A binder for this site has to satisfy two kinds of chemistry at once. The target is the DUF669 domain-containing protein from Lacipirellulaceae, and the surface in question mixes greasy and aromatic side chains (Ile7, Phe31, Met78, Trp80, Phe152, Trp168) with charged ones (Glu47, Glu72, Glu109, Arg117). Glycine-rich loops and exposed strand edges lie between them. Greasy patches reward close-fitting, nonpolar surface, whereas buried charges need partners. The binder is a 74-residue chain of three helices, the third of which runs along much of the site.

Target sequence: MGKLTDILAAGGFGGDDFDSTWKRTEAAGEFDPLPPGEYFCHATSGELDTSSRGTPRYKLAFTVLVGPAGDESHTGRMVWHDLYLTPAALPMAKRDLLKLGIDEPAKMEQPLPLGIRCRVRVALRRDDDGTERNRVVRFEVVGIDNPEPDAFAPTDAAAISNGDYSAWPQEEGHHDG

Starting binder sequence: DLYELLALYFFLRYNYKYSLEEYAEMQKEMKEEFDEYKKENGKLTKEEYKYFRNLWNYFRSVLYALAKREKRRR

The predicted pose of the binder on its target:
Amino acid sequence: MGKLTDILAAGGFGGDDFDSTWKRTEAAGEFDPLPPGEYFCHATSGELDTSSRGTPRYKLAFTVLVGPAGDESHTGRMVWHDLYLTPAALPMAKRDLLKLGIDEPAKMEQPLPLGIRCRVRVALRRDDDGTERNRVVRFEVVGIDNPEPDAFAPTDAAAISNGDYSAWPQEEGHHDG
Amino acid sequence: DLYELLALYFFLRYNYKYSLEEYAEMQKEMKEEFDEYKKENGKLTKEEYKYFRNLWNYFRSVLYALAKREKRRR
């Protein structure tokens, strides 16, 4: 496989003729939902955001390693688990956050540790519009798959990976700002 | 350039059936793009670091799974 630029060009990105790119690009179907079952995943990211209705949440992303019964066809798929941070939902959110080592709110702003292996129960749910979507029913942390330091990490990443917020750039507009 | 890396990340997720060697090459190229970005732009913001860290973590996960698959198939 060539360089990333060659991959982008093959996929129709990076040209200055958007109309040609559009015509060559096949429309992505919506991804079929994952079959229900138990998946082994890495928990790869968590992001604080606000739902479309303004509800605060921690959006946890799992990357599939292998599916039920050793199914390898979904490796690299992602599935999300939303942890709502309202007072009513917070007890359940906190239970899940503690599994990830997030034992204080400030840690939700840090990147997750590398290689958190989870067993994730994935189900199907039909939304009000009739669309079937995946839902994470529960997950458990079952190990850590990153015993070596990341030799390719950016120089500043080591300070941030250790949870040293004093090394991070200041964010504007929070409590003290 | 950072946004080009993010676009690549989303594209690769859509077309995620690459080989172990292809993902390893893409991860190496991503690291080179990151290093060049940092050299040109100086210290990363917290948000920029999180984007690179998440993208890196995604590649590590997929490479981990594919490496284990290769061992089982031998």

Every structure and every effect on binding described here was computed, by a model that predicts the complex and scores its interface; none was measured. Each step was made on the parent, the best design so far.

The first step was Y58E/S61I/V62E, all on helix 3. In the parent, Tyr58 lay against the target's Thr63, Gly76 and Met78 and hydrogen-bonded to the backbone of Gly76. Ser61 hydrogen-bonded to His42 and touched Thr63, while Val62 only grazed the strand. The triple substitution ranked far worse, and the parent was kept. The model found no dependable placement, so no new contacts can be read. Two negative charges on a face that had held an aromatic ring and a valine probably suited it poorly.

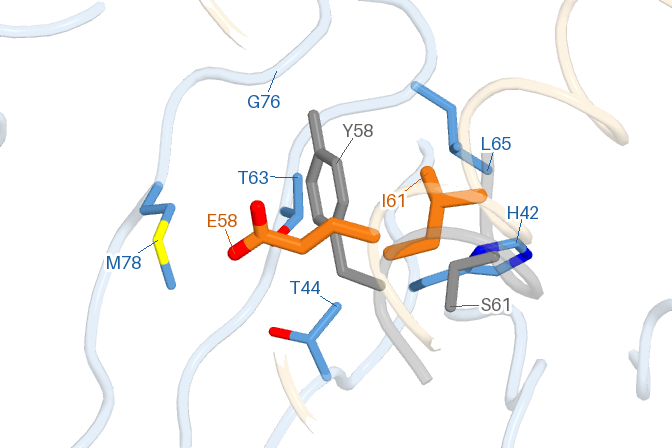
Close-up of Y58E and S61I, old side chains gray, new ones orange, with the target's His42, Thr44, Thr63, Leu65, Gly76 and Met78 in blue. Each close-up shows one of several predicted models, with close polar atoms joined by dashes; a bond that most other predictions lack is treated as absent in the text.

Next came Y14H/A65L. Tyr14, on helix 1, skimmed the target's Ala28, and the binder's Ala65, on helix 3, sat against the target's Leu65. A large predicted loss followed, and the parent stood. Again no trustworthy pose emerged; the bulkier leucine may have crowded a spot that alanine fitted, but the pair cannot be separated.

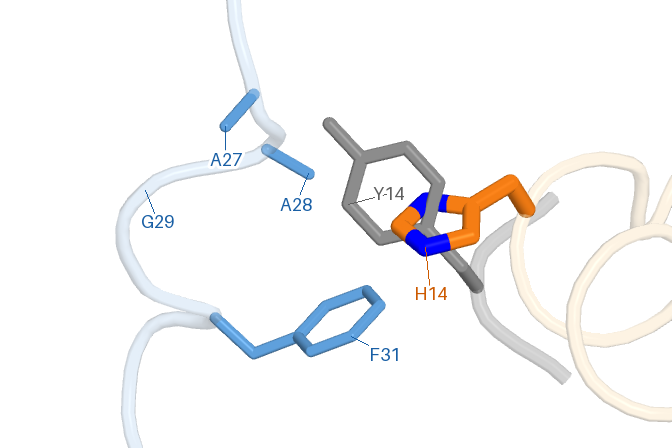
Close-up of Y14H, with the target's Ala27, Ala28, Gly29 and Phe31.

The third step, E22P/T45A/R69M, touched two residues without steady target contacts, Glu22 and Thr45, and one with many. Arg69, on helix 3, formed a salt bridge with Glu72, hydrogen-bonded to that residue's backbone and also to Thr75. The combination was predicted to impair binding severely and was dropped. Met69 still lay against Glu72 and Thr75, but an uncharged side chain cannot form the salt bridge, a likely part of the loss.

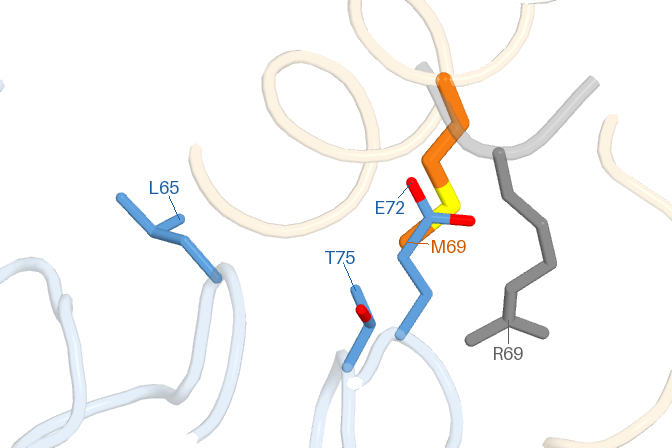
Close-up of R69M, with the target's Leu65, Glu72 and Thr75.

In F11L/K38Y/R60H, Phe11 had rested on the target's Ile7 and Gly11, Lys38 had touched nothing, and Arg60 had covered Leu114 and hydrogen-bonded to Asn146. This step ranked level with the parent, which was retained. Leu11 lost its contacts, Tyr38 merely brushed Asp156, and His60 kept Leu114 while adding Pro147. Lys50 exchanged its salt bridge with Glu47 for other contacts, so gains and losses may have offset one another.

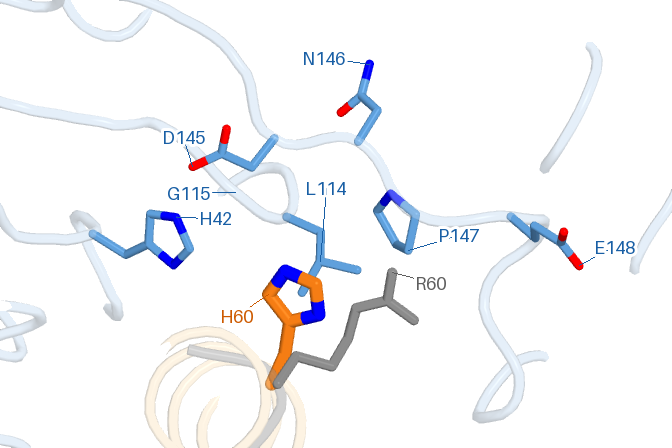
Close-up of R60H, with the target's His42, Leu114, Gly115, Asp145, Asn146, Pro147 and Glu148.

K38F/R53K paired the idle Lys38 with Arg53 of helix 3, which touched Pro111 and Leu114 and hydrogen-bonded to the backbone of Leu112. The model ranked it far worse, leaving the parent in place. Phe38 found no partner. Lys53 kept both greasy neighbours but lost the hydrogen bond, and Arg73 lost its salt bridge with Glu72. These changes seem too small to explain so large a drop.

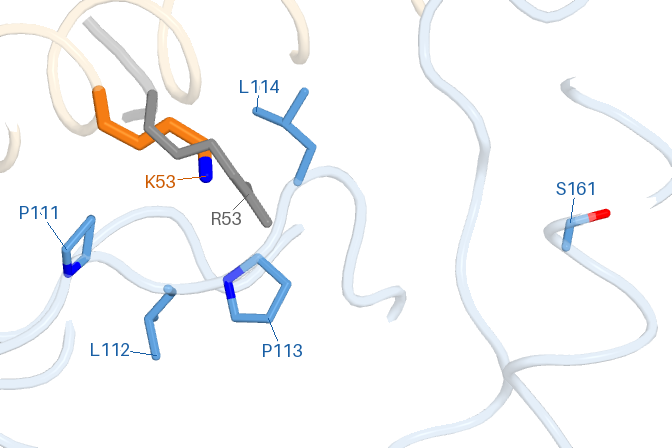
Close-up of R53K, with the target's Pro111, Leu112, Pro113, Leu114 and Ser161.

Step six was M30L/R53S/N54K. Met30 had no steady contact, Arg53 had the contacts just described, and Asn54 touched Ser45 and hydrogen-bonded to Glu47. This design ranked better and became the parent, carrying all three substitutions. Leu30 grazed the target's Leu4, Ser53 touched nothing, and Lys54 stayed on Ser45 while forming a salt bridge with Glu47. That opposite charge is a plausible source of the gain, though no variant isolates it.

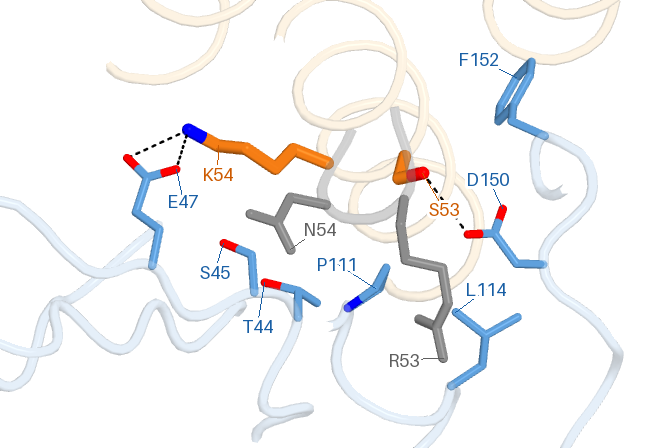
Close-up of R53S and N54K, with the target's Thr44, Ser45, Glu47, Pro111, Leu114, Asp150 and Phe152.

M26V/R69L followed. Met26, on helix 2, lay against the target's Lys3 and Ile7; Arg69 held Glu72 and Thr75 as before. Binding was predicted to diminish greatly, so the parent was unchanged. Val26 made no contact, Leu69 kept only Glu72, and the binder's Leu8 came away from Leu4 and Ile7. As with methionine, leucine offered Glu72 no charge.

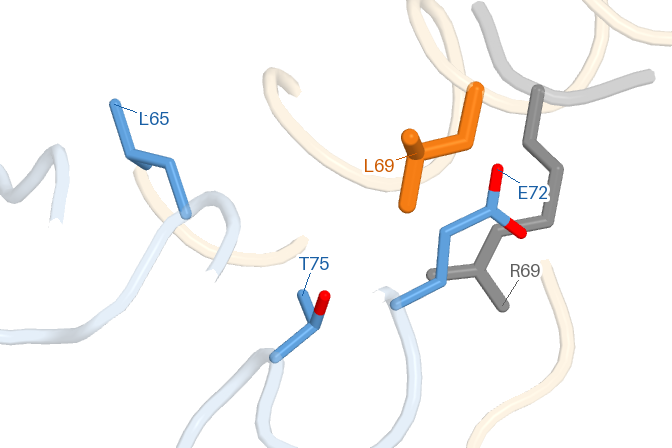
Close-up of R69L, with the target's Leu65, Glu72 and Thr75.

The next step, Y16F/E22S/V62L, altered Tyr16, which sat among the target's His74, Gly76 and Arg77; Glu22, which brushed Lys3; and Val62, which skimmed Thr63, Thr75 and Gly76. It ranked far worse and was set aside. Phe16 and Ser22 touched nothing, and Leu62 only grazed Thr75 and Gly76. Phenylalanine keeps the ring but lacks the polar hydroxyl, which may have mattered beside such polar neighbours.

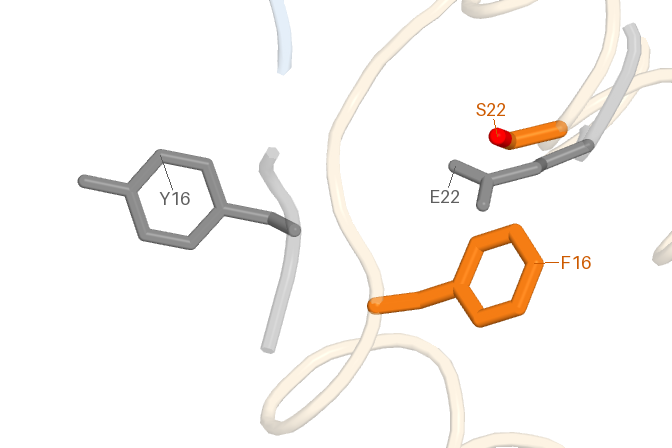
Close-up of Y16F and E22S, the old binder laid onto the new pose, with no target residue near enough to be drawn.

R13W/M26L/A65V changed Arg13, which lay on Trp80, Met26, on Lys3 and Ile7, and Ala65, on the target's Leu65. The predicted loss was large, and the parent held. Trp13 made no contact, Leu26 barely met Lys3, and Val65 kept its leucine neighbour. Helix 1 also lost contacts with Ile7, Phe13 and Met78. The broad, uncharged tryptophan may simply have fitted badly.

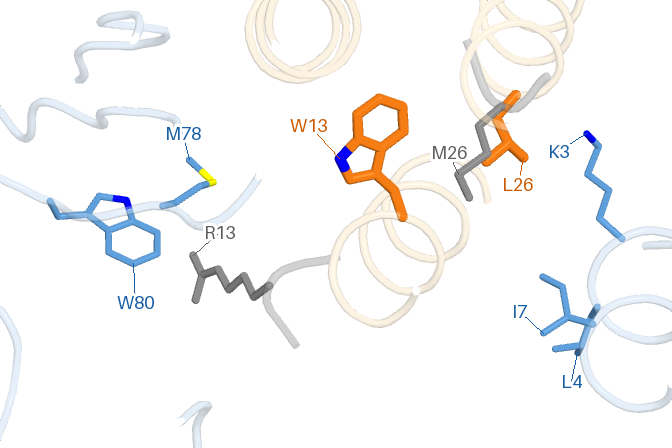
Close-up of R13W and M26L, with the target's Lys3, Leu4, Ile7, Met78 and Trp80.

In E22L/Y49V/R73H, Glu22 grazed Lys3, Tyr49 of helix 3 lay against Trp168, and Arg73 formed a salt bridge with Glu72. The step was predicted to weaken binding severely, and none of it was kept. Leu22 and His73 had no steady contacts, and Val49 only skimmed Pro111. A small, non-aromatic side chain offers Trp168 less surface, one probable contributor among three.

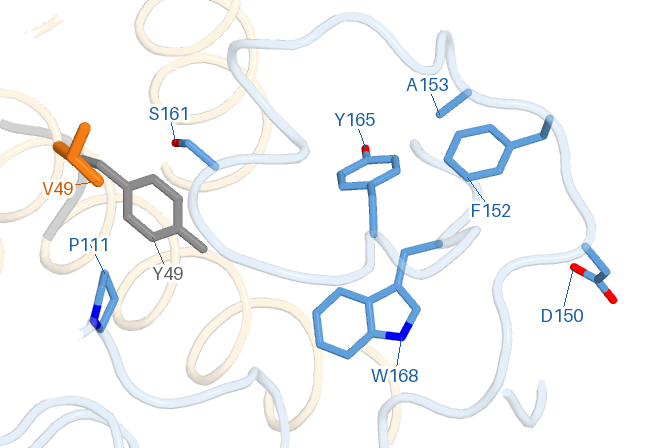
Close-up of Y49V, with the target's Pro111, Asp150, Phe152, Ala153, Ser161, Tyr165 and Trp168.

R13E/M26Q/F34L returned to Arg13 on Trp80 and Met26 on Lys3 and Ile7, and added Phe34, which had no target contact. It ranked far below the parent, which remained. None of the three new side chains touched the target, and Phe11 left Ile7. Reversing the charge at position 13 may have hurt, although the contacts show no charged partner there.

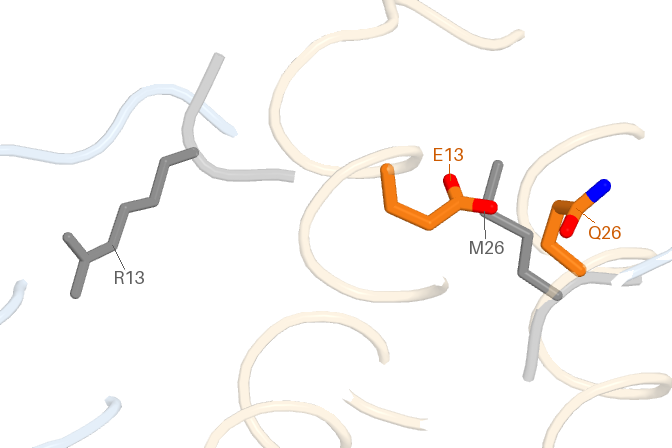
Close-up of R13E and M26Q, the old binder laid onto the new pose, with no target residue near enough to be drawn.

Y14M/Y49F/F52M changed Tyr14, resting on the target's Phe31; Tyr49, on Trp168; and Phe52, with no target contact. Binding was predicted to suffer a large loss, so the parent stayed. Met14 just grazed Phe31, yet Phe49 gained neighbours, touching Pro111, Asp156, Ala157, Ile160, Trp168 and Pro169. The contacts therefore do not explain the result.

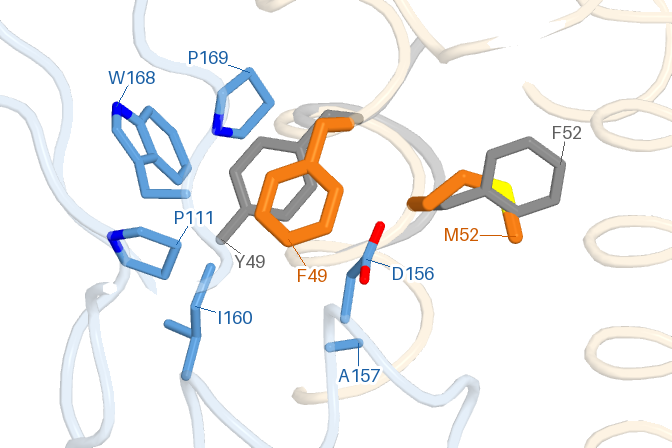
Close-up of Y49F and F52M, the old binder laid onto the new pose, with the target's Pro111, Asp156, Ala157, Ile160, Trp168 and Pro169.

E4K/N57S came next. Glu4, on helix 1, touched the target's Leu8; Asn57, on helix 3, hydrogen-bonded to the backbone of Thr44 and lay on Thr44 and Leu114. The model predicted a plain gain, and both substitutions joined the parent. Lys4 lost its contact, while Ser57 kept the hydrogen bond and Thr44 but gave up Leu114. The smaller polar residue perhaps fitted more easily, though the contacts alone would not have foretold an improvement.

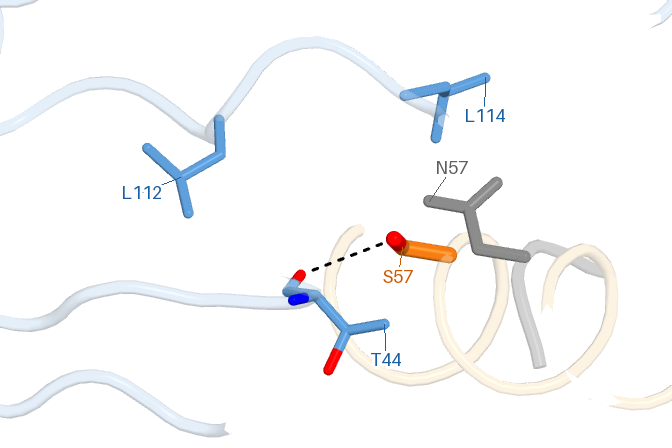
Close-up of N57S, with the target's Thr44, Leu112 and Leu114.

With M26I/W56Y, Met26 no longer had a steady contact in the new parent, whereas Trp56 of helix 3 covered Phe152 and Pro154. The pair ranked far worse and was rejected. Ile26 stayed idle. Tyr56 met Leu114, Phe152 and Ala153 and hydrogen-bonded to Asp150, but contacts elsewhere with Met78, Tyr165 and Thr75 vanished. Tyrosine's smaller aromatic surface may have been a poorer match.

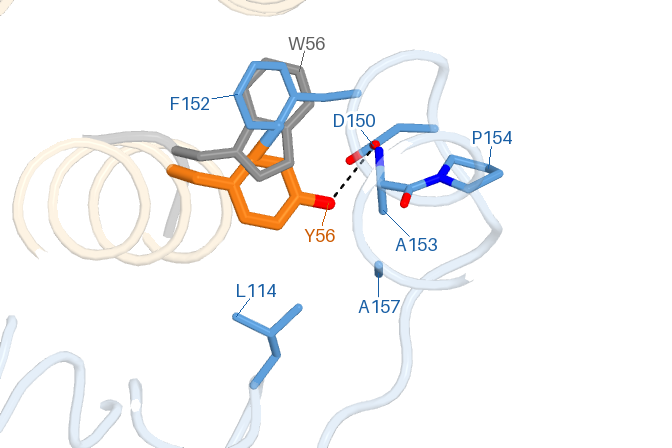
Close-up of W56Y, with the target's Leu114, Asp150, Phe152, Ala153, Pro154 and Ala157.

L12M/Y64V involved Leu12, which brushed Met78, and Tyr64 of helix 3, which touched His42 and Asp145 and hydrogen-bonded to the latter. A large predicted loss left the parent as it was. Met12 made no contact, and Val64 retained only His42. Valine's side chain cannot hydrogen-bond to Asp145, a likely cost.

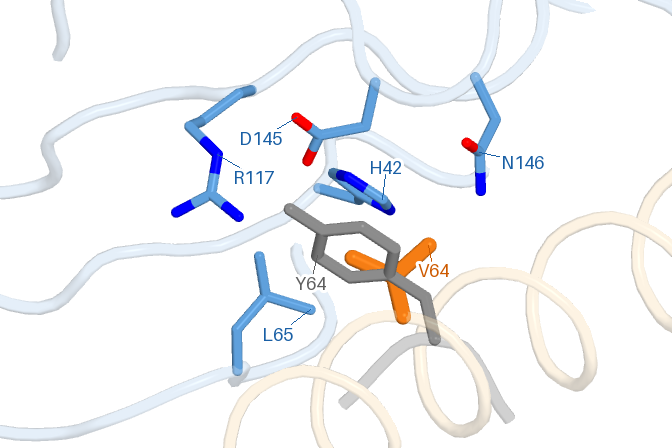
Close-up of Y64V, with the target's His42, Leu65, Arg117, Asp145 and Asn146.

E29A/W56Y tested the tyrosine again, now beside a change at Glu29, which lay on the target's Gly12; Trp56 still covered Phe152 and Pro154. This version, too, was predicted to impair binding badly, and the parent was kept. Ala29 touched nothing, while Tyr56 reached Leu114, Ala153, Pro154 and Ala157 but not Phe152. The smaller ring is again a reasonable suspect.

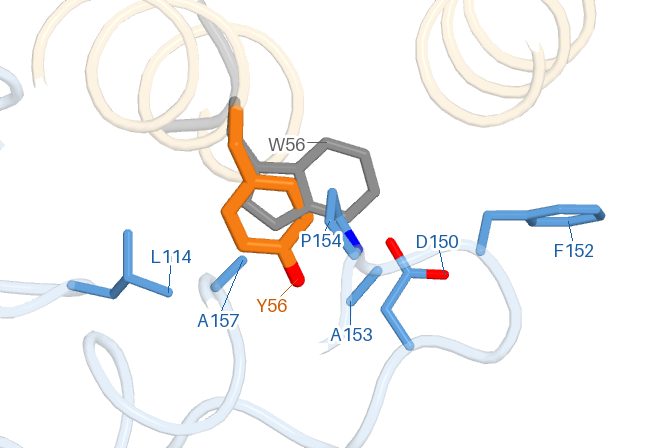
Close-up of W56Y, made together with E29A, with the target's Leu114, Asp150, Phe152, Ala153, Pro154 and Ala157.

M26I/K50F joined the idle Met26 to Lys50, which formed a salt bridge with Glu47. It ranked far worse, and the parent was not replaced. Ile26 now touched Lys3, and Phe50 lay on Glu109, Gln110 and Pro111. Phenylalanine has no charge to offer Glu47, which probably outweighed its new neighbours.

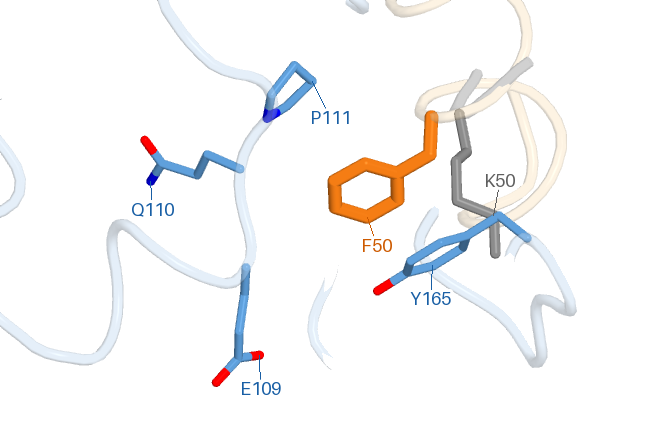
Close-up of K50F, the old binder laid onto the new pose, with the target's Glu109, Gln110, Pro111 and Tyr165.

Y14E/F34Y/L44I altered Tyr14, which lay on Ala28, and two residues without target contacts, Phe34 and Leu44. Binding was predicted to fall sharply, and the parent survived. None of the new side chains touched the target, and helix 1 lost its hold on Met78. A charged glutamate is a poor substitute for an aromatic ring against alanine, which may be part of the cause.

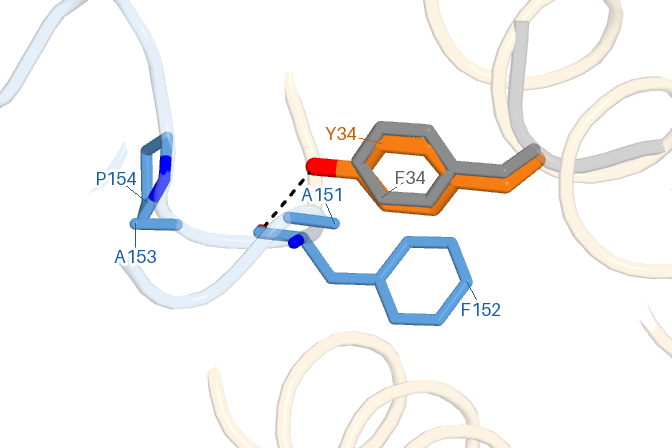
Close-up of F34Y, the old binder laid onto the new pose, with the target's Ala151, Phe152, Ala153 and Pro154.

The best design overall was thus the one from the E4K/N57S step, which also carried M30L/R53S/N54K. It ranked far better than the starting binder.

Final binder sequence: DLYKLLALYFFLRYNYKYSLEEYAEMQKELKEEFDEYKKENGKLTKEEYKYFSKLWSYFRSVLYALAKREKRRR

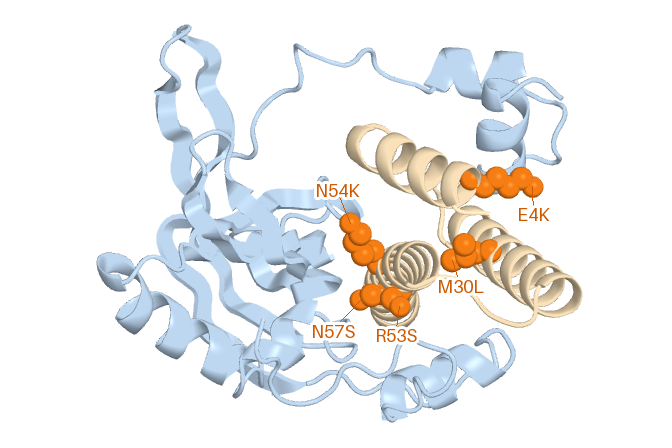
The whole final complex, target pale blue and binder pale orange, with the side chains that differ from the start as orange spheres.

What the predictions favor is a third helix that carries most of the interface and matches the target's charges. Positive side chains suit Glu47 (Lys50 and Lys54) and Glu72 (Arg69, Arg72 and Arg73); uncharged replacements at 69 and 50 always came with large predicted losses. Broad aromatics suit the greasy ground: Trp56 over Phe152 and Pro154, and Tyr49 by Trp168. Tyr58 and Tyr64 add hydrogen bonds to Gly76 and Asp145, Ser57 and Ser61 are small polar partners for Thr44 and His42, and the small Ala65 faces Leu65. On helix 1, Tyr14, Tyr16 and Arg13 appear worth keeping. Met26 is less clear, since every change there came with others and its own contact was not constant. Position 60 seems more tolerant, as histidine there was part of a neutral step. The predictions advise against acidic residues on the face near Gly76, and against giving up charge opposite Glu47 or Glu72 for greasy contact. Most substitutions were tried in company, so these lessons are leads to test one at a time, not settled rules.